Designing a nanobody against a Halomonas SPOR domain-containing protein

Target, the SPOR domain-containing protein from Halomonas: GRPAEGRPIYLQIAALGSAESAQALKARLQAELSHPVRVEAATGMHRVQVGPLAHAGQVDPVRDELRRAGFDQAFIVNGAP

Starting nanobody, numbered sequentially along the chain: QVQLVESGGGLVQPGGSLRLSCAASGFTLSNYITGWFRQDPGKEREFVAALLGRPGVTAYADSVKGRFTISRDNAKNTLYLQMNNPKPEDTAVYYCARLLTGNLNPRKGPEAYWGQGTQVTVSS

Modelled complex:
């Protein structure tokens, strides 16, 4: 479905317990993807996410980019409220 | 049909080394997030190391960084954990896992397919 106004869409690849590991994954993915990769830290976890995506129509193409980069298990998250 | 079989556990002295193996069948190991967890009796499983995706980006628990190395042999569809300089606190049952997602939350354990485990005992 469409995201609510003001809540951007991200695809999350991983939630890691180490900032170092999350930054390494970000660096690897950023070289492969056409959208920004970020690390969002909260409550002891470092979430590696691709986005923001402008609209839901961008999800499937970005998921395909991730699959080609070797990451088949990404899932949609809405941006932080 | 997904099966993970760990081997290579046993008794090791501190400062020694041990290599654990996990033979995977029913899936291609490199297409999934896979890794090693360990468990003391009465506690939740604790994350040790993982390989993320086909490129095999590594992630390690802070407690094992620099001592343990995760790797895989795609031709043999086998995941490895090289345990160098083990300590008594590394004593545990070690489990190989194929994870549904990259959520490595140690408190609840990830949703995964699990092996039966292999015991590692580090003598004090």
């Amino acid at each position: 479905g469409r995201p609510a106004e003001g809540r951007p869409i991200y695809l999350q690849i991983a939630a890691l317990g180490s900032a170092e590991s999350a930054q390494a994954l970000k660096a690897r993915l950023q070289a492969e993807l056409s959208h920004p990769v970020r690390v969002e830290a909260a409550t002891g976890m470092h979430r590696v996410q691709v986005g923001p995506l402008a609209h839901a129509g961008q999800v499937d193409p970005v998921r395909d980019e991730l699959r080609r980069a070797g990451f088949d298990q990404a899932f949609i998250v809405n941006g932080a409220p | 049909q997904v099966q993970l079989v760990e081997s290579g556990g046993g008794l090791v002295q501190p400062g020694g080394s041990l290599r654990l193996s996990c033979a995977a069948s029913g899936f291609t190991l490199s297409n999934y997030i896979t890794g090693w967890f360990r468990q003391d009796p009465g506690k939740e499983r604790e994350f040790v190391a993982a390989l993320l995706g086909r490129p095999g980006v590594t992630a390690y628990a802070d407690s094992v960084k620099g001592r343990f190395t995760i790797s895989r042999d795609n031709a043999k569809n086998t995941l490895y954990l090289q345990m160098n300089n083990p300590k008594p606190e590394d004593t545990a049952v070690y489990y190989c896992a194929r994870l549904l997602t990259g959520n490595l939350n140690p408190r609840k354990g990830p949703e995964a397919y699990w092996g039966q485990g292999t015991q590692v005992t580090v003598s004090s």

All structures and outcomes here are computed predictions, untested by experiment.

1. Does R54K in the binder's CDR2 make it bind the target better? Prediction: no, it binds worse than the parent sequence, meaning the best design so far, here the starting nanobody. Lysine keeps the positive charge but lacks arginine's broad hydrogen-bonding group. Neither sequence has a reliable pose, so contacts cannot explain the difference.

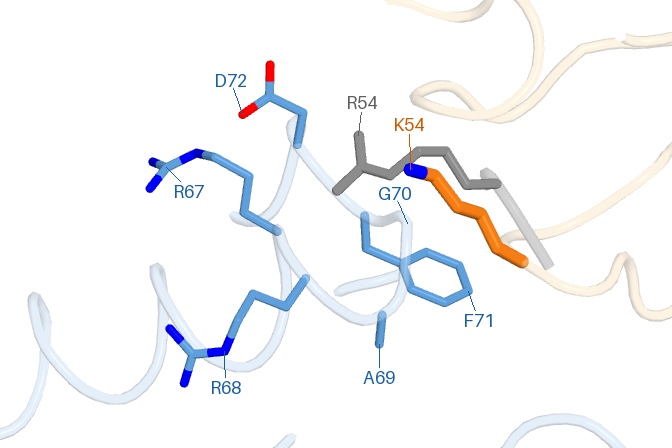
R54K near target residues R67 to D72, with the old side chain gray, the new one orange and the target's residues blue. Throughout, dashed lines are the polar contacts of just the one model drawn; only those that persist from model to model count as bonds in the text.

2. Would R54Y make the binder better? Prediction: probably not; it looks worse. This substitution trades the same CDR2 charge for an aromatic ring, and the binder's placement remains uncertain.

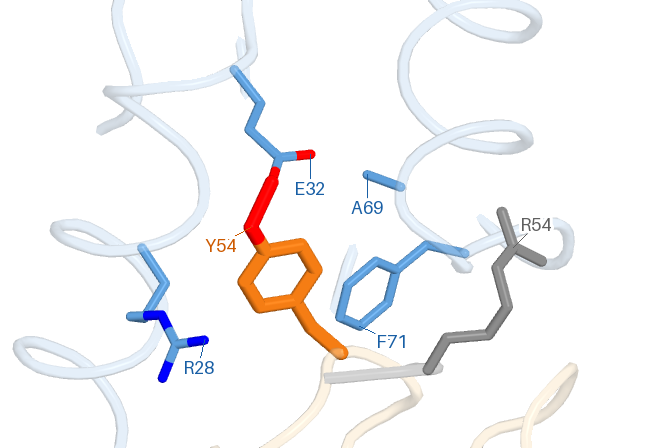
R54Y with target R28, E32, A69 and F71, the old binder laid onto the new pose.

3. Does Y32T/L52F/R54Y/G102Y affect how the binder binds? Prediction: it seems to, and binding weakens. The design removes a ring from CDR1 and adds rings to CDR2 and CDR3, with no dependable pose to interpret. R54Y is unfavorable alone, but the other substitutions may contribute.

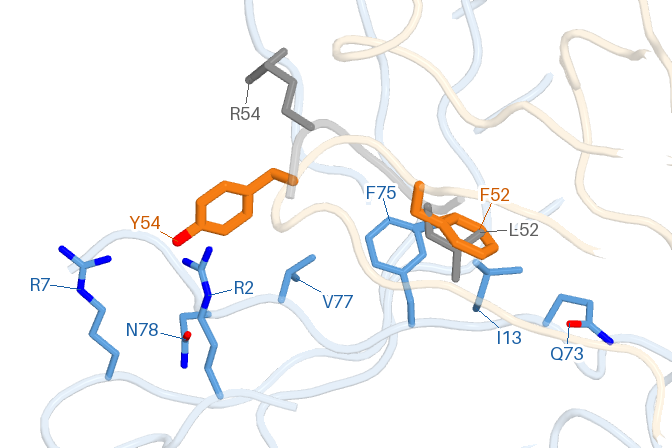
R54Y and L52F with target residues including I13, Q73, F75 and V77, the old binder laid onto the new pose.

4. Does L52H damage the interface? Prediction: yes, binding likely suffers. A polar ring replaces a hydrophobic CDR2 side chain, but without a settled pose the cause stays open. The starting nanobody remains the parent sequence.

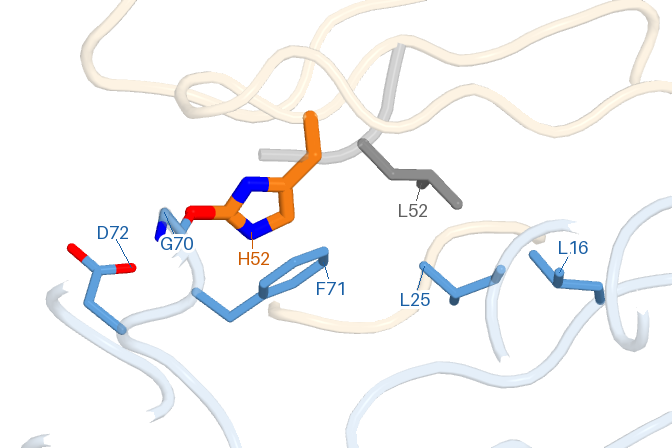
L52H with target L16, L25, G70, F71 and D72.

5. Does P55V/N103D improve binding? Prediction: yes, binding goes up, and this design becomes the parent sequence. A credible pose emerges, with V55 in CDR2 resting against target R28 and D103 in CDR3 just grazing target A15 and M45. Unlike proline, valine has a backbone NH and leaves the loop freer, which may help CDR2 settle against the helix carrying R28. Neither substitution is tried alone, so the credit cannot be divided.

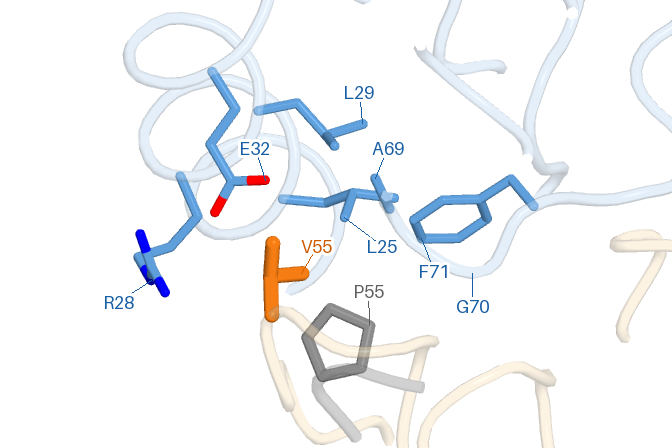
P55V with target residues including L25, R28, L29 and E32.

6. Would L52R make the binder better? Prediction: probably not; it looks far worse. In the parent sequence, binder L52 sits against target L16, L25 and F71, and with arginine the pose becomes unreliable. This hydrophobic patch probably cannot accommodate a long, charged side chain, which would also fit the result with polar histidine.

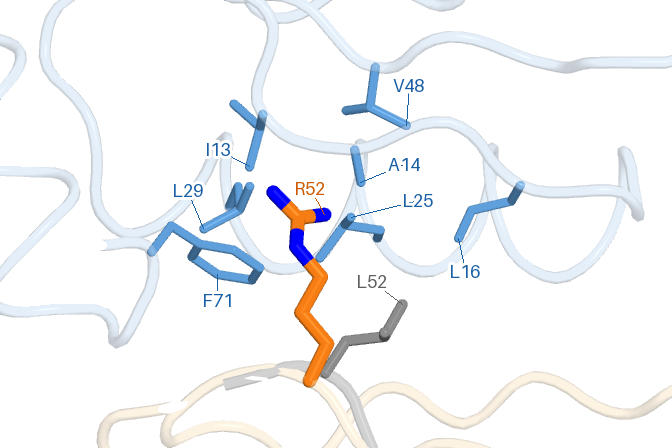
L52R with target residues including L16, L25 and F71, the variant laid onto the earlier design's pose.

7. Does I33S in CDR1 affect binding? Prediction: it seems to; binding improves, and the substitution is carried forward. Binder I33 leans on target F71, whereas S33 hydrogen-bonds to the backbone of target G70, including through its own backbone. Binder R98 also gains a salt bridge with target D72. The small, polar serine plausibly lets CDR1 approach this target loop closely enough for these bonds.

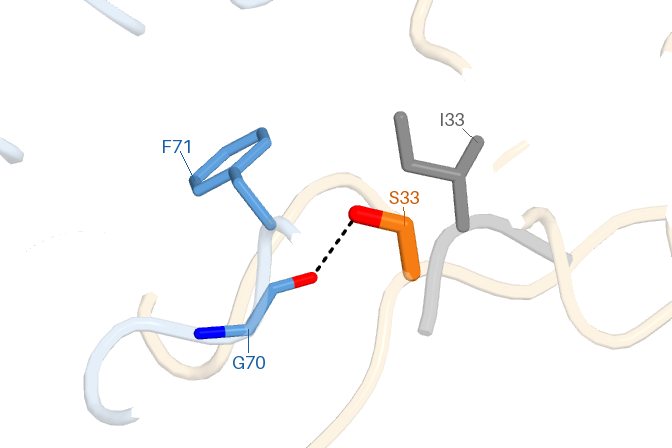
I33S with target G70 and F71.

8. Does Y32N harm the interface? Prediction: no, it likely benefits binding, and it joins the parent sequence. Binder Y32 in CDR1 lies against target D72, while N32 only brushes target G70 and D72. No new bond explains the gain, though removing a bulky ring beside the target loop may relieve crowding.

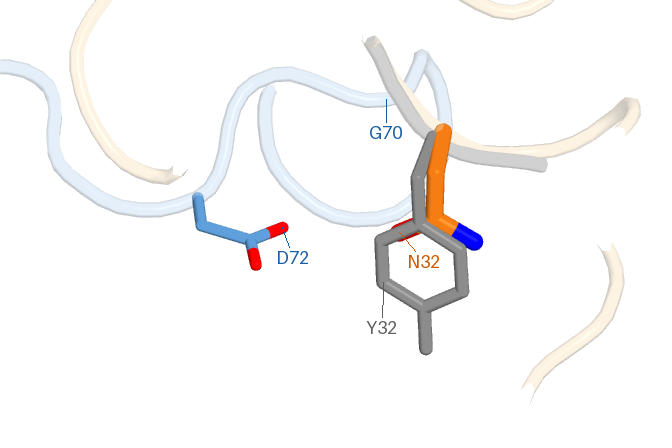
Y32N with target G70 and D72.

9. Does S33N make the binder bind better? Prediction: no, it binds far worse. The hydrogen bonds from binder S33 to target G70 give way to a complex with no trustworthy pose. Asparagine can hydrogen-bond too, so polarity alone seems insufficient, and serine's size and geometry probably matter.

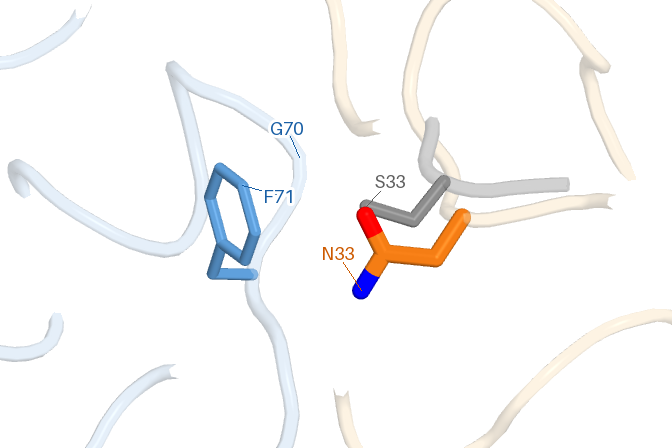
S33N with target G70 and F71.

10. Would N31T/L52I/V57F/N105F be an improvement? Prediction: probably not; it looks far worse. In CDR2, I52 keeps leucine's contacts with target L16 and F71, while F57 keeps valine's with target A24 and L25 but loses R28. F105 in CDR3 meets target M45, and the light contact at position 31 moves from target G70 to D72 and Q73.

The pose shifts, breaking the bonds from binder S33 to target G70 and the salt bridge from binder R54 to target E32. New hydrogen bonds, from S33 to target Q73 and from R54 to target R67 and G70, apparently do not compensate. The added rings may displace the binder, but no substitution is isolated.

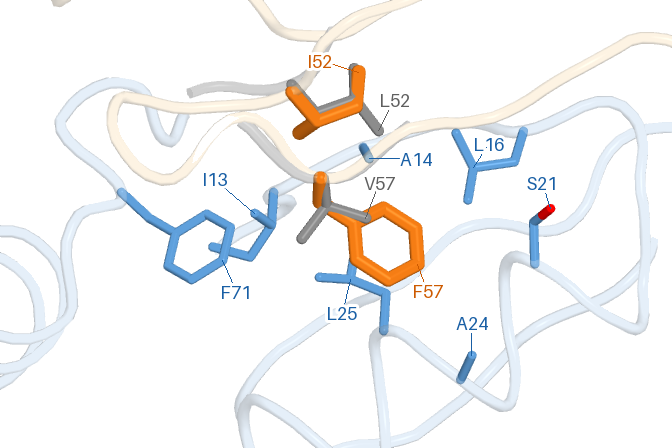
V57F and L52I with target residues including L16, A24, L25 and F71, the old binder laid onto the new pose.

11. Does T58M/A59S/L100H/G102M have an effect on binding? Prediction: it seems to, and binding weakens. In CDR2, M58 preserves the backbone hydrogen bond to target S21, and S59 makes only glancing contacts. In CDR3, M102 keeps its backbone bond to target A15 and adds contact with target A14. H100 still touches target Q73 but loses leucine's backbone bond to it and the packing on target D72. Binder S33 also lets go of target G70, so a looser hold on this target loop is a plausible cause.

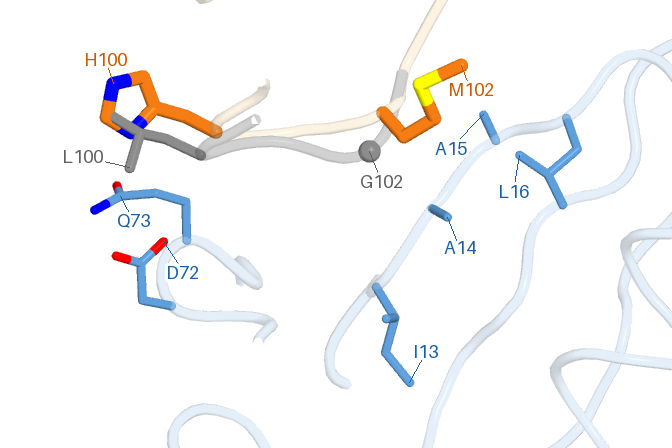
G102M and L100H with target I13 to L16, D72 and Q73.

12. Does L29V/T58E/N105G/E111D damage the interface? Prediction: no, it likely benefits binding, and all these substitutions enter the parent sequence. Position 29 in CDR1 has no lasting target contact either way, and E58 keeps threonine's backbone bond to target S21. In CDR3, G105 still skims target A15 and M45, and D111 still skims target Q73. Binder V57 gains packing against target S21, but the contacts otherwise say little about why the design improves.

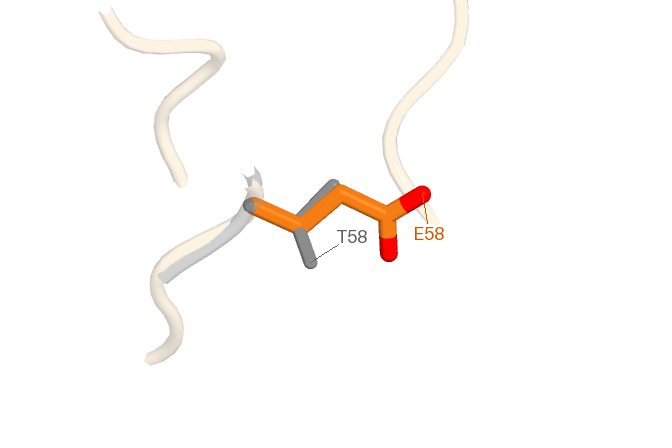
T58E, with no target residue close enough to be drawn.

13. Does L52V give better binding? Prediction: no, it binds worse. Binder L52 contacts target L16 and F71, whereas the shorter valine contacts L25 and F71. Binder R54 gains contact with target A69, but binder V57 loses target R28. Being hydrophobic seems not to be enough here, and leucine's reach probably helps seat CDR2.

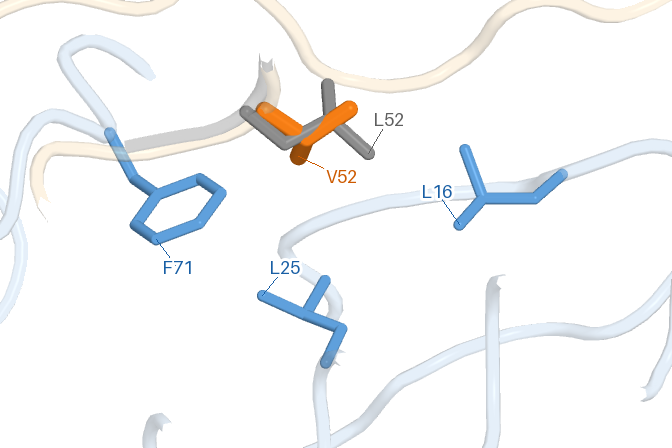
L52V with target L16, L25 and F71.

14. Would S33G/L99S/L100Y/L104Q make the binder better? Prediction: probably not; it looks far worse. G33 loses serine's hydrogen bonds to target G70. In CDR3, Y100 abandons target D72 and Q73, although S99 now meets Q73. Q104 gives up leucine's backbone bond to target A15 and its packing on target L16, and binder G102 loses its bond to target I13. Binder T101 now pairs with target A15 and D103 bonds to target G17, suggesting that CDR3 has slipped along the target's strand. With so much disturbed, no one substitution can be blamed.

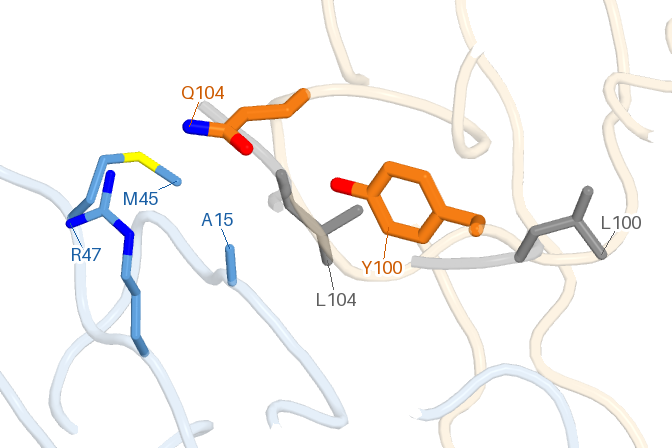
L100Y and L104Q with target A15, M45 and R47, the old binder laid onto the new pose.

15. Does R54Q affect binding? Prediction: it seems to; binding weakens. Binder R54 forms a salt bridge with target E32 and a backbone bond with target A69. Neutral glutamine keeps the backbone bond and nestles against A69, but the salt bridge is gone. Binder V55 gains target L29, while V57 loses target S21. The lost charge pair is a likely cause, although lysine's result in the starting nanobody suggests that arginine's shape matters too.

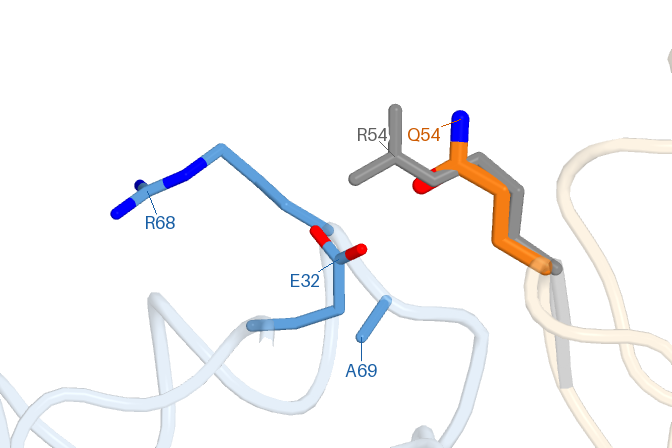
R54Q with target E32, R68 and A69.

16. Does G53W/V57Q/A59N/G105M hurt the interface? Prediction: yes, binding likely suffers greatly, and no convincing pose remains. In the parent sequence, binder V57 lies against target S21, A24, L25 and R28, while G53, A59 and G105 touch the target only lightly. Every substitution adds bulk, and V57Q also puts a polar group at a largely hydrophobic contact. Either effect could contribute.

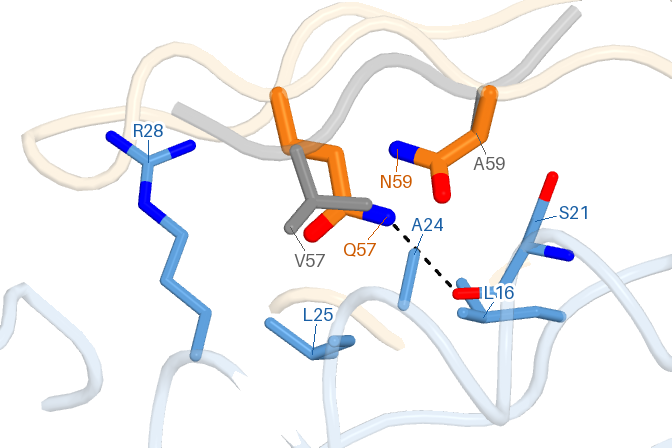
V57Q and A59N with target L16, S21, A24, L25 and R28.

17. Does N32Y/S33I make the binder bind better? Prediction: no, it binds far worse. These starting CDR1 residues again rest on target D72 and F71, respectively, and binder L52 gains target L25. However, the bonds from position 33 to target G70 disappear, as do binder R98's salt bridge with target D72 and L100's hold on target D72 and Q73. Together with designs 7 and 8, this suggests that bulk in CDR1 also keeps CDR3 from gripping the target loop.

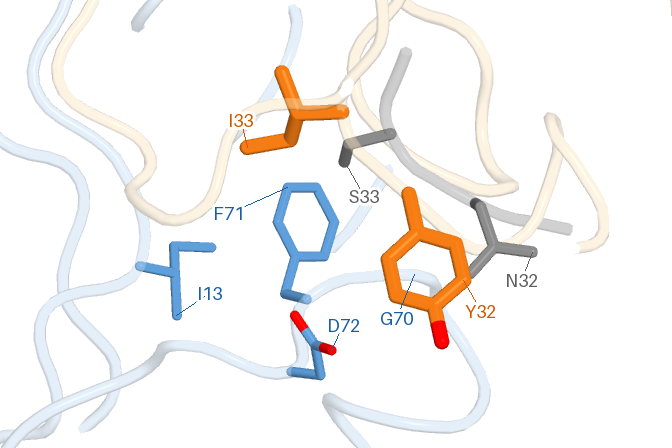
S33I and N32Y with target I13, G70, F71 and D72.

18. Would A59Y make the binder better? Prediction: probably not; it looks far worse. Binder A59 in CDR2 scarcely reaches target S21, whereas tyrosine presses against target L16, S18 and S21 and hydrogen-bonds to the backbone of target G17. Binder P106 gains target M45, but V57 loses target S21 and L100 loses target D72. The ring may act as a wedge, making local contacts at the expense of the wider fit.

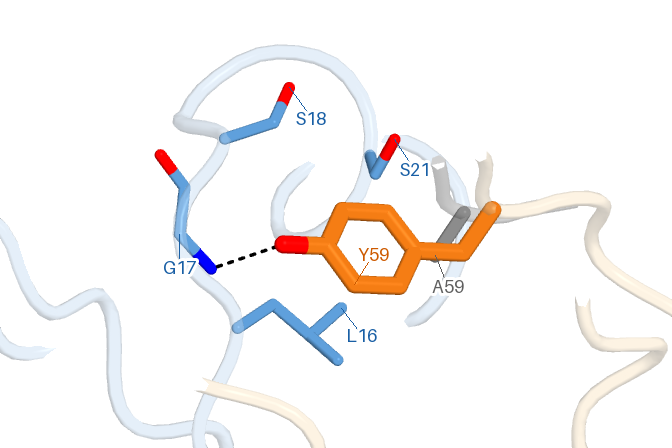
A59Y with target L16, G17, S18 and S21.

The best overall is design 12, which carries L29V/Y32N/I33S/P55V/T58E/N103D/N105G/E111D. It has a confidently modelled interface and is predicted to bind far better than the starting nanobody.

Final sequence: QVQLVESGGGLVQPGGSLRLSCAASGFTVSNNSTGWFRQDPGKEREFVAALLGRVGVEAYADSVKGRFTISRDNAKNTLYLQMNNPKPEDTAVYYCARLLTGDLGPRKGPDAYWGQGTQVTVSS

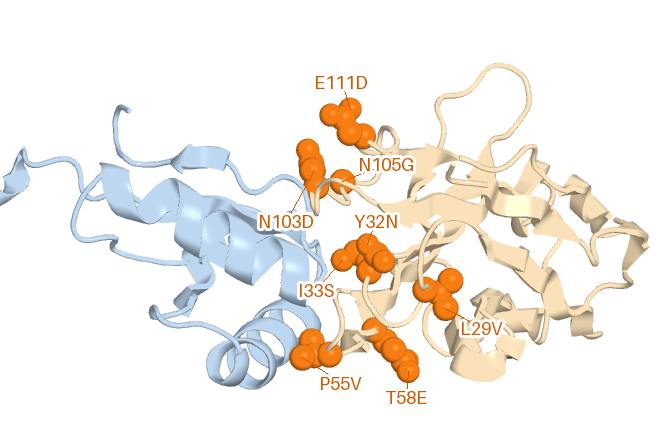
The whole final complex, with the target pale blue, the binder pale orange and side chains that differ from the start as orange spheres.

Against this target, the predictions favor a close fit rich in backbone hydrogen bonds. At the target loop from G70 to Q73, they favor a small serine at binder position 33 and asparagine over tyrosine at 32. Binder R98 pairs with target D72, and L100 packs there while bonding to the backbone of target Q73. Further along CDR3, G102 pairs its backbone with target I13 and A15, and L104 bonds to A15 while covering target L16.

In CDR2, the predictions favor leucine at 52 against target L16 and F71, and arginine at 54 opposite target E32. Compact valines at 55 and 57 line the target helix between S21 and R28, and position 58 bonds to target S21 through its backbone whichever side chain is tried.

The predictions argue against polar, charged or shorter side chains at binder position 52, replacing R54, enlarging S33, and tyrosine at 32 or 59. Bulky substitutions at 53, 57, 100 and 102 also call for caution, though they appear only in combinations.